The target is beta-L-arabinobiosidase (HypBA2) from Bifidobacterium longum subsp. longum, possibly just one domain of it: TNVDSASKSTTNVAKDADVTGTTYAEKDTNYPAKNAVDGKTVMESFWGTKGSENKTDTLNIKFKDGKQKIDDIRLYFYQSSSSQTISGYAEPANYKLEYQKDDGTWAPIADQVRTPNYAGANYNRIQFTPVETTTIRVTFTPQAGMAVGVKEIEAYNT

The starting binder is an antibody Fv: VH: QVQLVQSGAEVKKPGASVKVSCKAFGYTFTGHWLHWVRQAPGQGLEWVGWINPNSGDTNYAQKFQGRVTMTRDTSISTAYMELSRLRSDDTAVYYCARVRWGYDAFDIWGQGTMVTVSS VL: DIQMTQSPSSVSASVGDRVTIACRASQSISSYLNWYQQRPGKAPQLLIYAASSLQSGVPSRFSGSGSGTDFTLTINSLQPEDFATYYCQQSYYTPWTFGGGTKLEIK

The predicted pose of the binder on its target:
């Protein structure tokens, strides 16, 4: 039983997810939403919101294999540096994690333990009471004067 | 044991300024945002703004833009709200409150600081 | 800004009664709706978060429901300590806004 729990997921179920429904995703950005689910955490493979006039932007992740049980989300942010040609990106001021219930309504993911507790510049791990869902979404509030870049979002059952 | 302790009551004249303090105990001060909320006598709750104690970033309700300044001193785990050009309708109890991330709710409130503005 | 309309503004009830308080948001706030209890002369205290989840230490006679724009706080079998003012509050985006409050008075 312990082995089953410890080995439940080596599979990132968000990889290659359907990102339809993401705000500021497709026609208005050089860094489309699919970059956040392509399995790459390297620089320049990110979903970028630079140019968005929205107060917040939402990344929508519909798992390709249907309903999944998850308890662990990992978020990787792009952060511009003085040595980069891609400017104006920093981790968000805030992010909200939600899952879609069976009746199609959305609920906040409960009992989150965030590491770090605020949005970290690169890697963020969010552990929570397991949910079973087909779809998650993350809503980002940018820091003043900055845009949000998401290199990757991963979801696991750990 | 987690608590927010605010400075004592203040009586001010119109046109003056007031600075209210909020000291955090029992948790990592920089790990949670603080919000300020006020309540005029016999009235409801009104959001003033927030501060991120880690970065110092702030956001103020439009009504208070230009009159409110929120700061913090991380070495003593204390946040401050300063309201300038006071008017009689600024008379209220001012609360600081901690945000619990994920649910985005005010899980810990300071005891409140009464600010009375009278001529 | 998201406006929160709370009703009724006051209610008079007896110990043992069931009371329901409504809160409506001017646009969808998903389930980012919180309820606070405020006793006279005291700071507000968190009662319910995420529309329906009870804060630690809150009695089970309190319950919350709703999503989107319409939310309800229900208190079953009122106790003497429940006579207070109740506020709903959205935390979906800034400015975070409160309902006008519902004062619950003993009959």
């Amino acid at each position: 039983t312990n082995v089953d729990s410890a080995s439940k997921s080596t599979t990132n179920v968000a990889k290659d997810a359907d990102v339809t429904g993401t705000t500021y995703a497709e026609k208005d950005t050089n860094y489309p939403a699919k970059n956040a689910v392509d399995g790459k955490t390297v620089m320049e493979s990110f979903w970028g919101t630079k140019g968005s006039e929205n107060k917040t932007d939402t990344l929508n992740i519909k798992f390709k294999d249907g309903k999944q049980k998850i308890d662990d989300i990992r978020l990787y942010f792009y952060q511009s540096s003085s040595s980069q040609t891609i400017s104006g990106y920093a981790e968000p001021a805030n992010y909200k994690l939600e899952y879609q219930k069976d009746d199609g309504t959305w609920a906040p993911i409960a009992d989150q333990v965030r590491t770090p507790n605020y949005a970290g510049a690169n890697y963020n791990r969010i552990q929570f009471t397991p949910v079973e869902t087909t779809t998650i979404r993350v809503t980002f509030t940018p820091q003043a004067g900055m845009a949000v870049g998401v290199k990757e979002i991963e979801a696991y059952n750990t | 044991q987690v608590q927010l302790v605010q400075s004592g009551a203040e009586v001010k004249k119109p046109g003056a300024s007031v600075k209210v303090s909020c000291k955090a105990f029992g948790y990592t001060f920089t790990g949670h945002w603080l919000h300020w909320v006020r309540q005029a006598p016999g009235q409801g709750l009104e959001w003033v703004g927030w501060i991120n104690p880690n970065s110092g970033d702030t956001n103020y309700a439009q009504k208070f833009q230009g009159r409110v300044t929120m700061t913090r001193d991380t070495s003593i785990s204390t946040a401050y709200m300063e309201l300038s050009r006071l008017r009689s309708d600024d008379t209220a109890v001012y609360y600081c409150a901690r945000v619990r991330w994920g649910y985005d709710a005010f899980d810990i409130w300071g005891q409140g600081t009464m600010v009375t503005v009278s001529s | 800004d998201i406006q929160m309309t709370q009703s009724p503004s006051s209610v008079s009830a007896s110990v043992g009664d069931r009371v329901t308080i409504a809160c409506r948001a001017s646009q969808s706030i998903s389930s980012y709706l919180n309820w606070y209890q405020q006793r006279p002369g005291k700071a507000p205290q968190l009662l319910i978060y995420a529309a329906s989840s009870l804060q630690s230490g809150v009695p089970s006679r309190f319950s919350g429901s709703g999503s989107g724009t319409d939310f309800t706080l229900t208190i079953n079998s009122l106790q003497p300590e429940d006579f207070a003012t109740y506020y709903c509050q959205q935390s979906y985006y800034t400015p975070w806004t409160f309902g006008g409050g519902t004062k619950l008075e003993i009959k």

The target surface to keep in view combines strand residues, including K96, E98, P108, Q112 and T139, with loops around K55, A110, D111 and N117. Numbering is sequential along each chain, with no antibody scheme applied. All structures and binding effects are computed rather than measured, and may be mistaken. The starting design, our first running best, has no reliable docking position.

## Trial 1

In this model, heavy W33→A appears to leave the binder no better or worse at binding the target. Removing the large indole from CDR-H1 leaves the placement unresolved, so there are no contacts to interpret. We keep the starting design.

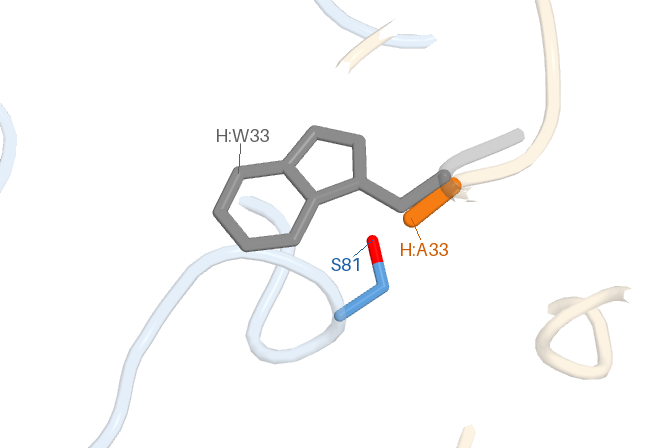
Heavy W33→A near target S81, with the old binder overlaid on the new pose, the old side chain gray, the new one orange and the target blue. Here and below, any dashes link polar atoms that lie close in one sampled model; the text follows the consensus of the predictions, so the two can differ.

## Trial 2

The predicted outcome of heavy V99→I/G102→A with light T94→Y is a complex just as poor as before. Each edit adds bulk to CDR-H3 or CDR-L3, but the Fv still finds no convincing seat, and none is retained.

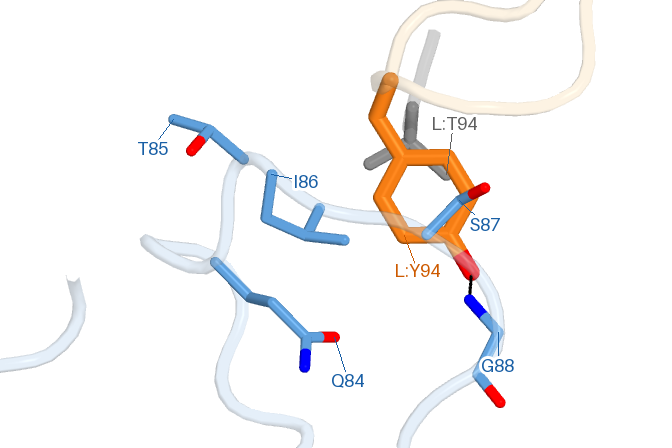
Light T94→Y beside target Q84 through G88, with the old binder superimposed on the new pose.

## Trial 3

If we introduce heavy W33→Y/V99→L, predicted binding stays equally weak. These swaps preserve aromatic character in CDR-H1 and aliphatic character in CDR-H3. Docking remains uncertain, and the starting design stands.

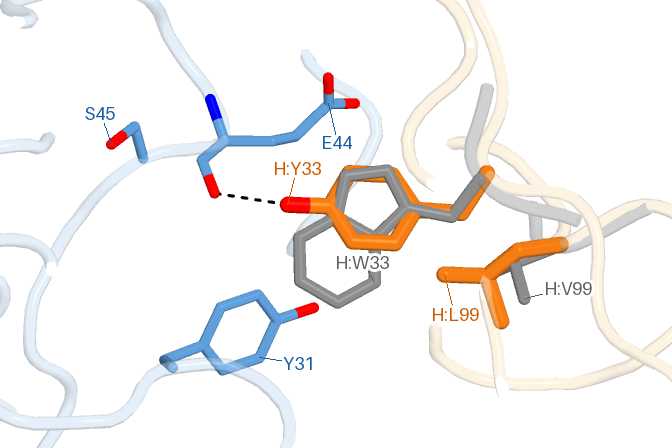
Heavy W33→Y/V99→L with target Y31, E44 and S45, the old binder overlaid on the new pose.

## Trial 4

The binder bearing heavy W33→Y/V99→D is expected to stick as poorly as the running best. A negative charge at heavy 99 settles the pose no more than leucine does alongside the same tyrosine. Both edits are dropped.

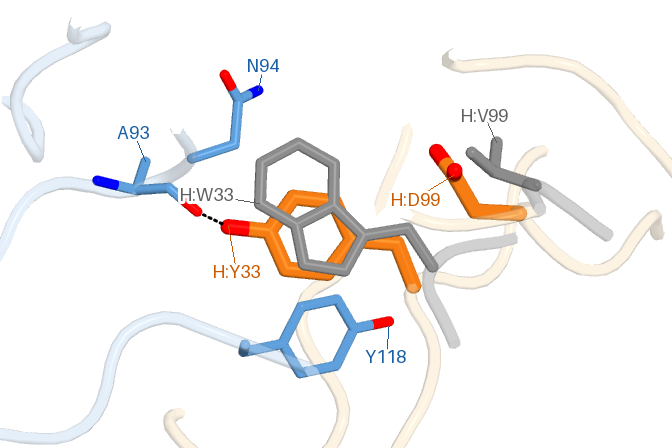
Heavy W33→Y/V99→D with target A93, N94 and Y118.

## Trial 5

Where heavy D104→E and light Y92→W are made, predicted affinity climbs sharply. An unresolved complex becomes a defined one: heavy E104 in CDR-H3 forms a salt bridge with target K96, while light W92 in CDR-L3 lies against target K96 and T139.

Lysine offers a charged tip and a hydrocarbon stem, so a carboxylate and a broad ring plausibly suit it together. This trial cannot divide the credit, and both edits enter the new running best.

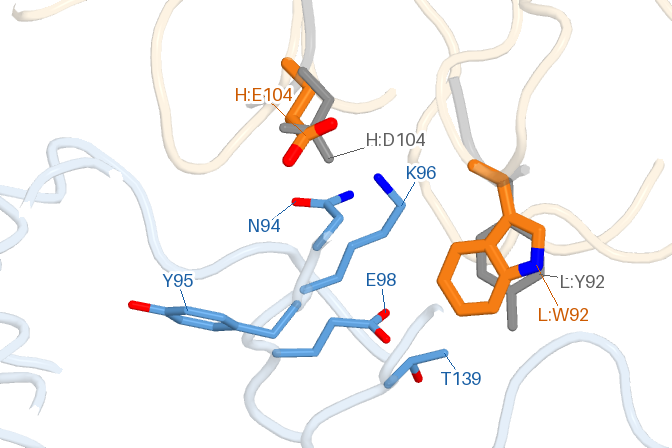
Light Y92→W and heavy D104→E around target N94, K96, E98 and T139.

## Trial 6

In this model, heavy W33→Y with light W92→Y probably leaves the binder worse at binding. Heavy 33 loses its faint contact with target A93. Light Y92 still rests on target K96 and adds a backbone hydrogen bond to it, but no longer covers target T139.

The pose shifts, breaking the salt bridge from heavy R100 to target D111 and separating heavy Y103 from target A110 and light Y93 from target T56. The smaller ring at light 92 may brace the interface less well, though either edit could be responsible. Neither is kept.

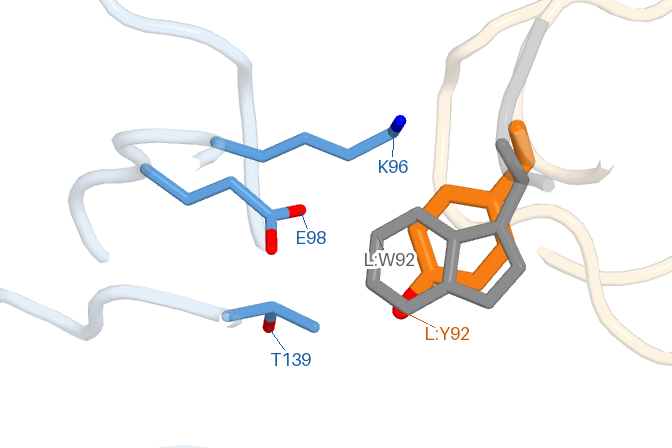
Light W92→Y with target K96, E98 and T139.

## Trial 7

The computed outcome of heavy T30→G/H32→N/N52→W/Y103→H with light W92→S is a greatly destabilized complex. No dependable pose remains.

In the running best, heavy T30 makes a backbone hydrogen bond to target N117, while heavy H32 and N52 graze target N117 and Y118, respectively. Heavy Y103 leans on target A110, and light W92 covers target K96 and T139. Serine cannot replace that indole surface, a plausible cost, but five simultaneous edits obscure the cause. All are discarded.

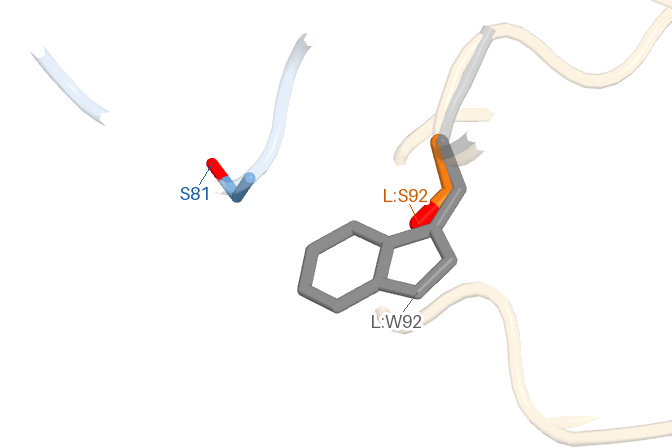
Light W92→S near target S81, with the old binder superimposed on the new pose.

## Trial 8

If we introduce heavy W33→F/E104→D with light W92→Y, we see much looser predicted binding. The Fv again lacks a trustworthy placement. Heavy W33 only brushes target A93 in the running best, so the likelier cause is reverting both partners of target K96. What remains is simply the starting design with heavy F33, and we set it aside.

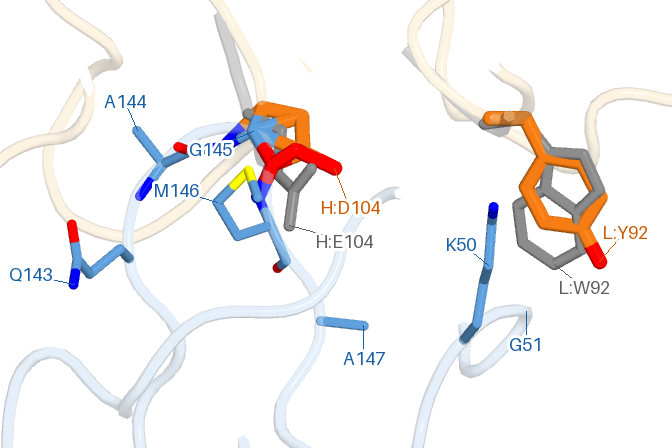
Heavy E104→D and light W92→Y with target K50, G51 and Q143 through A147, the old binder overlaid on the new pose.

## Trial 9

The binder bearing heavy W33→A/E104→D and light Q27→E/S53→R/T94→Y is predicted to stick better than the running best. The shorter heavy D104 keeps the salt bridge to target K96 and adds a hydrogen bond to target N94. Heavy 33 trades a glancing contact with target A93 for one with target Y118, and heavy G31 gains a backbone hydrogen bond to target N117.

Of the three light positions, none previously engaged, Y94 now sits against target T141, R53 just reaches target A110, and E27 still has no steady partner. Aspartate evidently works at heavy 104 in this setting, perhaps because light W92 is present. No edit is isolated, and all five carry forward.

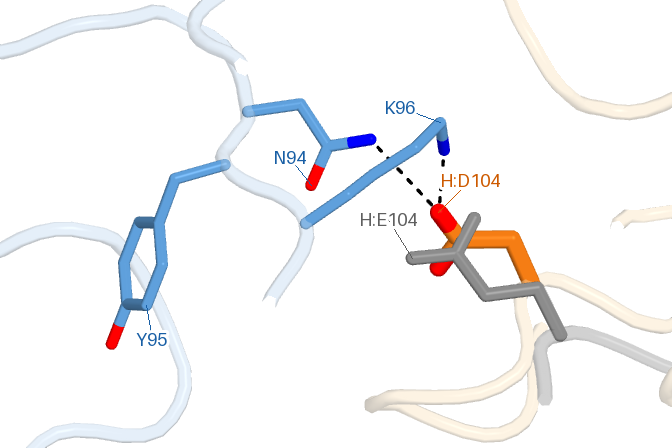
Heavy E104→D beside target N94, Y95 and K96.

## Trial 10

Where heavy P53→M/Y103→A is made, modelled affinity climbs. Heavy 53, in CDR-H2, gives up a marginal contact with target Y118. Heavy A103 preserves the packing against target A110, but replaces tyrosine's hydrogen bond to the target D111 backbone with a main-chain bond to target A110.

Nearby, heavy W101 leaves target N117 to lie against target Q112 and pair with it backbone to backbone. Heavy T30 gains a backbone hydrogen bond to target N117. My reading is that the smaller side chain lets CDR-H3 fit along the target's main chain. Both edits join the running best.

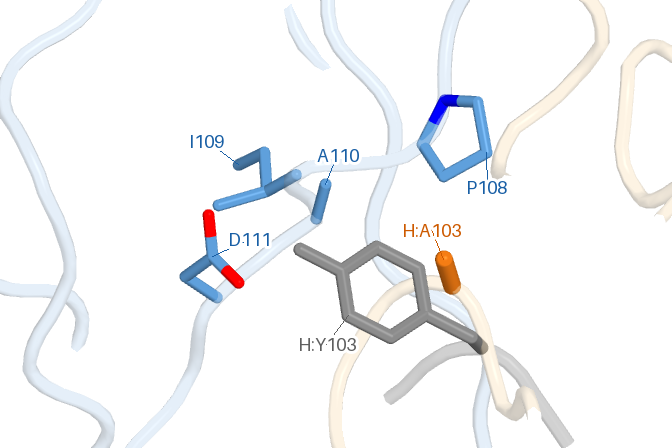
Heavy Y103→A alongside target P108, I109, A110 and D111.

## Trial 11

In this model, heavy A103→Y appears to leave the binder worse at binding. Tyrosine contacts target A110 and D111 and hydrogen-bonds to the latter. Heavy H32 and M53 gain backbone bonds to target Y118, and heavy W101 meets target N94.

However, the main-chain pairings with target A110 and Q112 disappear, as do the heavy R100 salt bridge to target D111 and the heavy T30 bond to target N117. This single edit isolates the preference for alanine, which we keep, and suggests that the lost interactions outweigh the new ones.

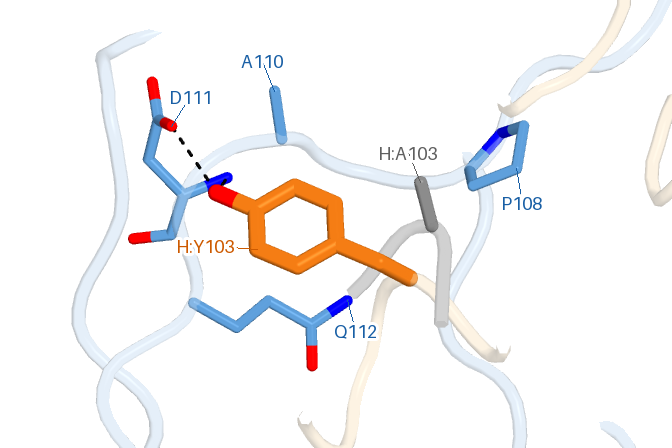
Heavy A103→Y with target P108, A110, D111 and Q112.

## Trial 12

The predicted outcome of heavy M53→P/A103→Y/D104→E is a far less stable complex. Heavy P53 skims target Y118, heavy Y103 touches target A110 without the backbone pairing, and heavy E104 loses the salt bridge, merely grazing target N94 and K96. Heavy T30 and light Y49 let go of target N117 and A110, respectively. New hydrogen bonds from light S30 to target R137 and light W92 to target K96 apparently cannot compensate.

This is the trial 9 design with glutamate at heavy 104, so the large drop suggests aspartate fits better here. Since glutamate makes the bridge in trial 5, the preferred length probably depends on its surroundings. The running best stands.

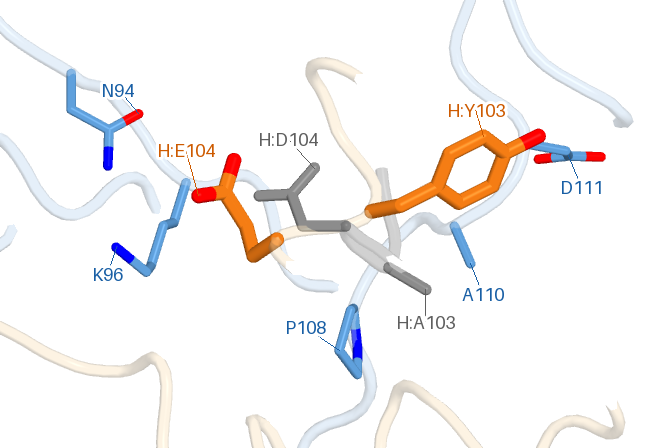
Heavy A103→Y/D104→E with target N94, K96, P108, A110 and D111.

## Trial 13

If we introduce heavy M53→P/N54→Y/A103→Y, predicted binding is probably looser. Heavy 54 exchanges a faint contact with target N117 for packing against target Y118, which heavy P53 also brushes. Heavy Y103 stays against target A110, but the pose shifts, and the backbone bonds to target A110, Q112 and N117 go, along with heavy W101's packing on target Q112. The added ring seems insufficient to offset this, and nothing is kept.

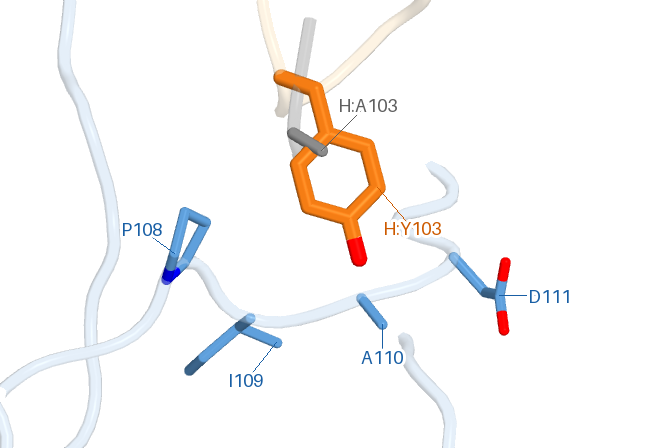
Heavy A103→Y beside target P108 through D111.

## Trial 14

The binder bearing heavy M53→P/N59→Y/A103→Y is expected to stick worse than the running best. Heavy 53 has no steady contact either way. Heavy Y59 newly reaches target A93, heavy Y103 spreads over target P108 and A110, and light Y94 regains target T141.

Heavy W101, however, moves from target Q112 to N117, and the same three backbone bonds vanish. Extra packing again seems a poor exchange for them, so the running best is unchanged.

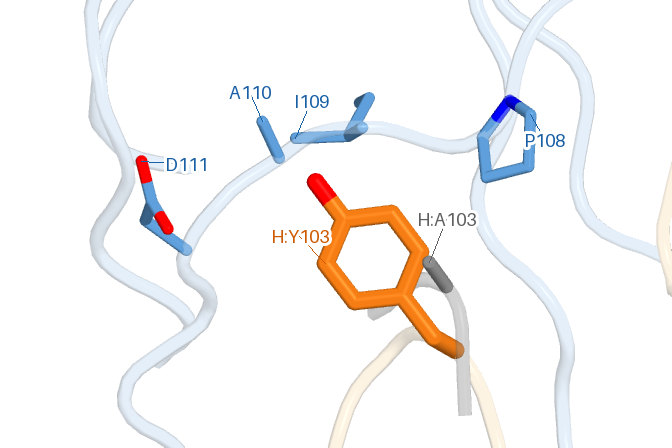
Heavy A103→Y with target P108, I109, A110 and D111.

## The final design and what the target favors

The overall best comes from trial 10, with a confidently modelled interface and far better predicted binding than the start. It carries heavy W33→A/P53→M/Y103→A and light Q27→E/S53→R/Y92→W/T94→Y: VH: QVQLVQSGAEVKKPGASVKVSCKAFGYTFTGHALHWVRQAPGQGLEWVGWINMNSGDTNYAQKFQGRVTMTRDTSISTAYMELSRLRSDDTAVYYCARVRWGADAFDIWGQGTMVTVSS VL: DIQMTQSPSSVSASVGDRVTIACRASESISSYLNWYQQRPGKAPQLLIYAASRLQSGVPSRFSGSGSGTDFTLTINSLQPEDFATYYCQQSWYYPWTFGGGTKLEIK

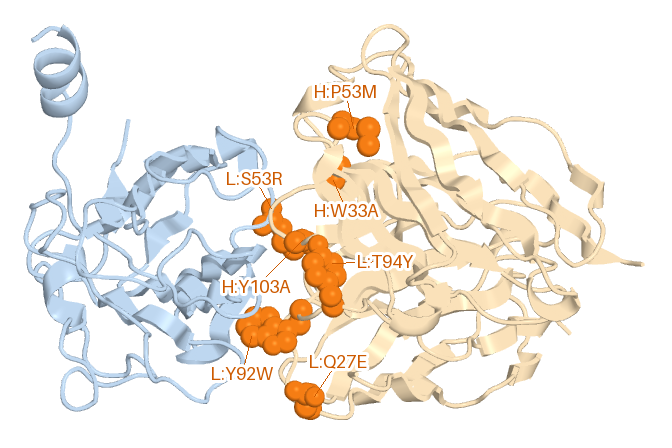
The whole final complex, with the target pale blue, the binder pale orange and side chains that differ from the start as orange spheres.

The predictions favor surrounding target K96 with an acid and aromatic rings: heavy 104, apparently best as aspartate in this design, plus light W92 and Y32. Light S91 adds a backbone bond to that lysine. Alongside, light S30 hydrogen-bonds to target E98, light S31 and A50 meet target P108, and light Y49 covers target A110.

Complementary charges pair heavy R100 and light R53 with target D111, and light E27 with target K55. Light Y93 rests on target K55 and T56, and heavy N52 on target Y118. None of these contacts is tested alone.

The clearest preference is for a small residue, alanine, at heavy 103. With it, CDR-H3 pairs with the backbone of target A110 and Q112, heavy W101 lies against target Q112 and R114, and heavy T30 bonds to target N117. The predictions argue against tyrosine at heavy 103, against losing the salt bridge to target K96 and, less directly, against shrinking light W92. At this site, they favor preserving backbone pairing over adding aromatic contacts at its expense.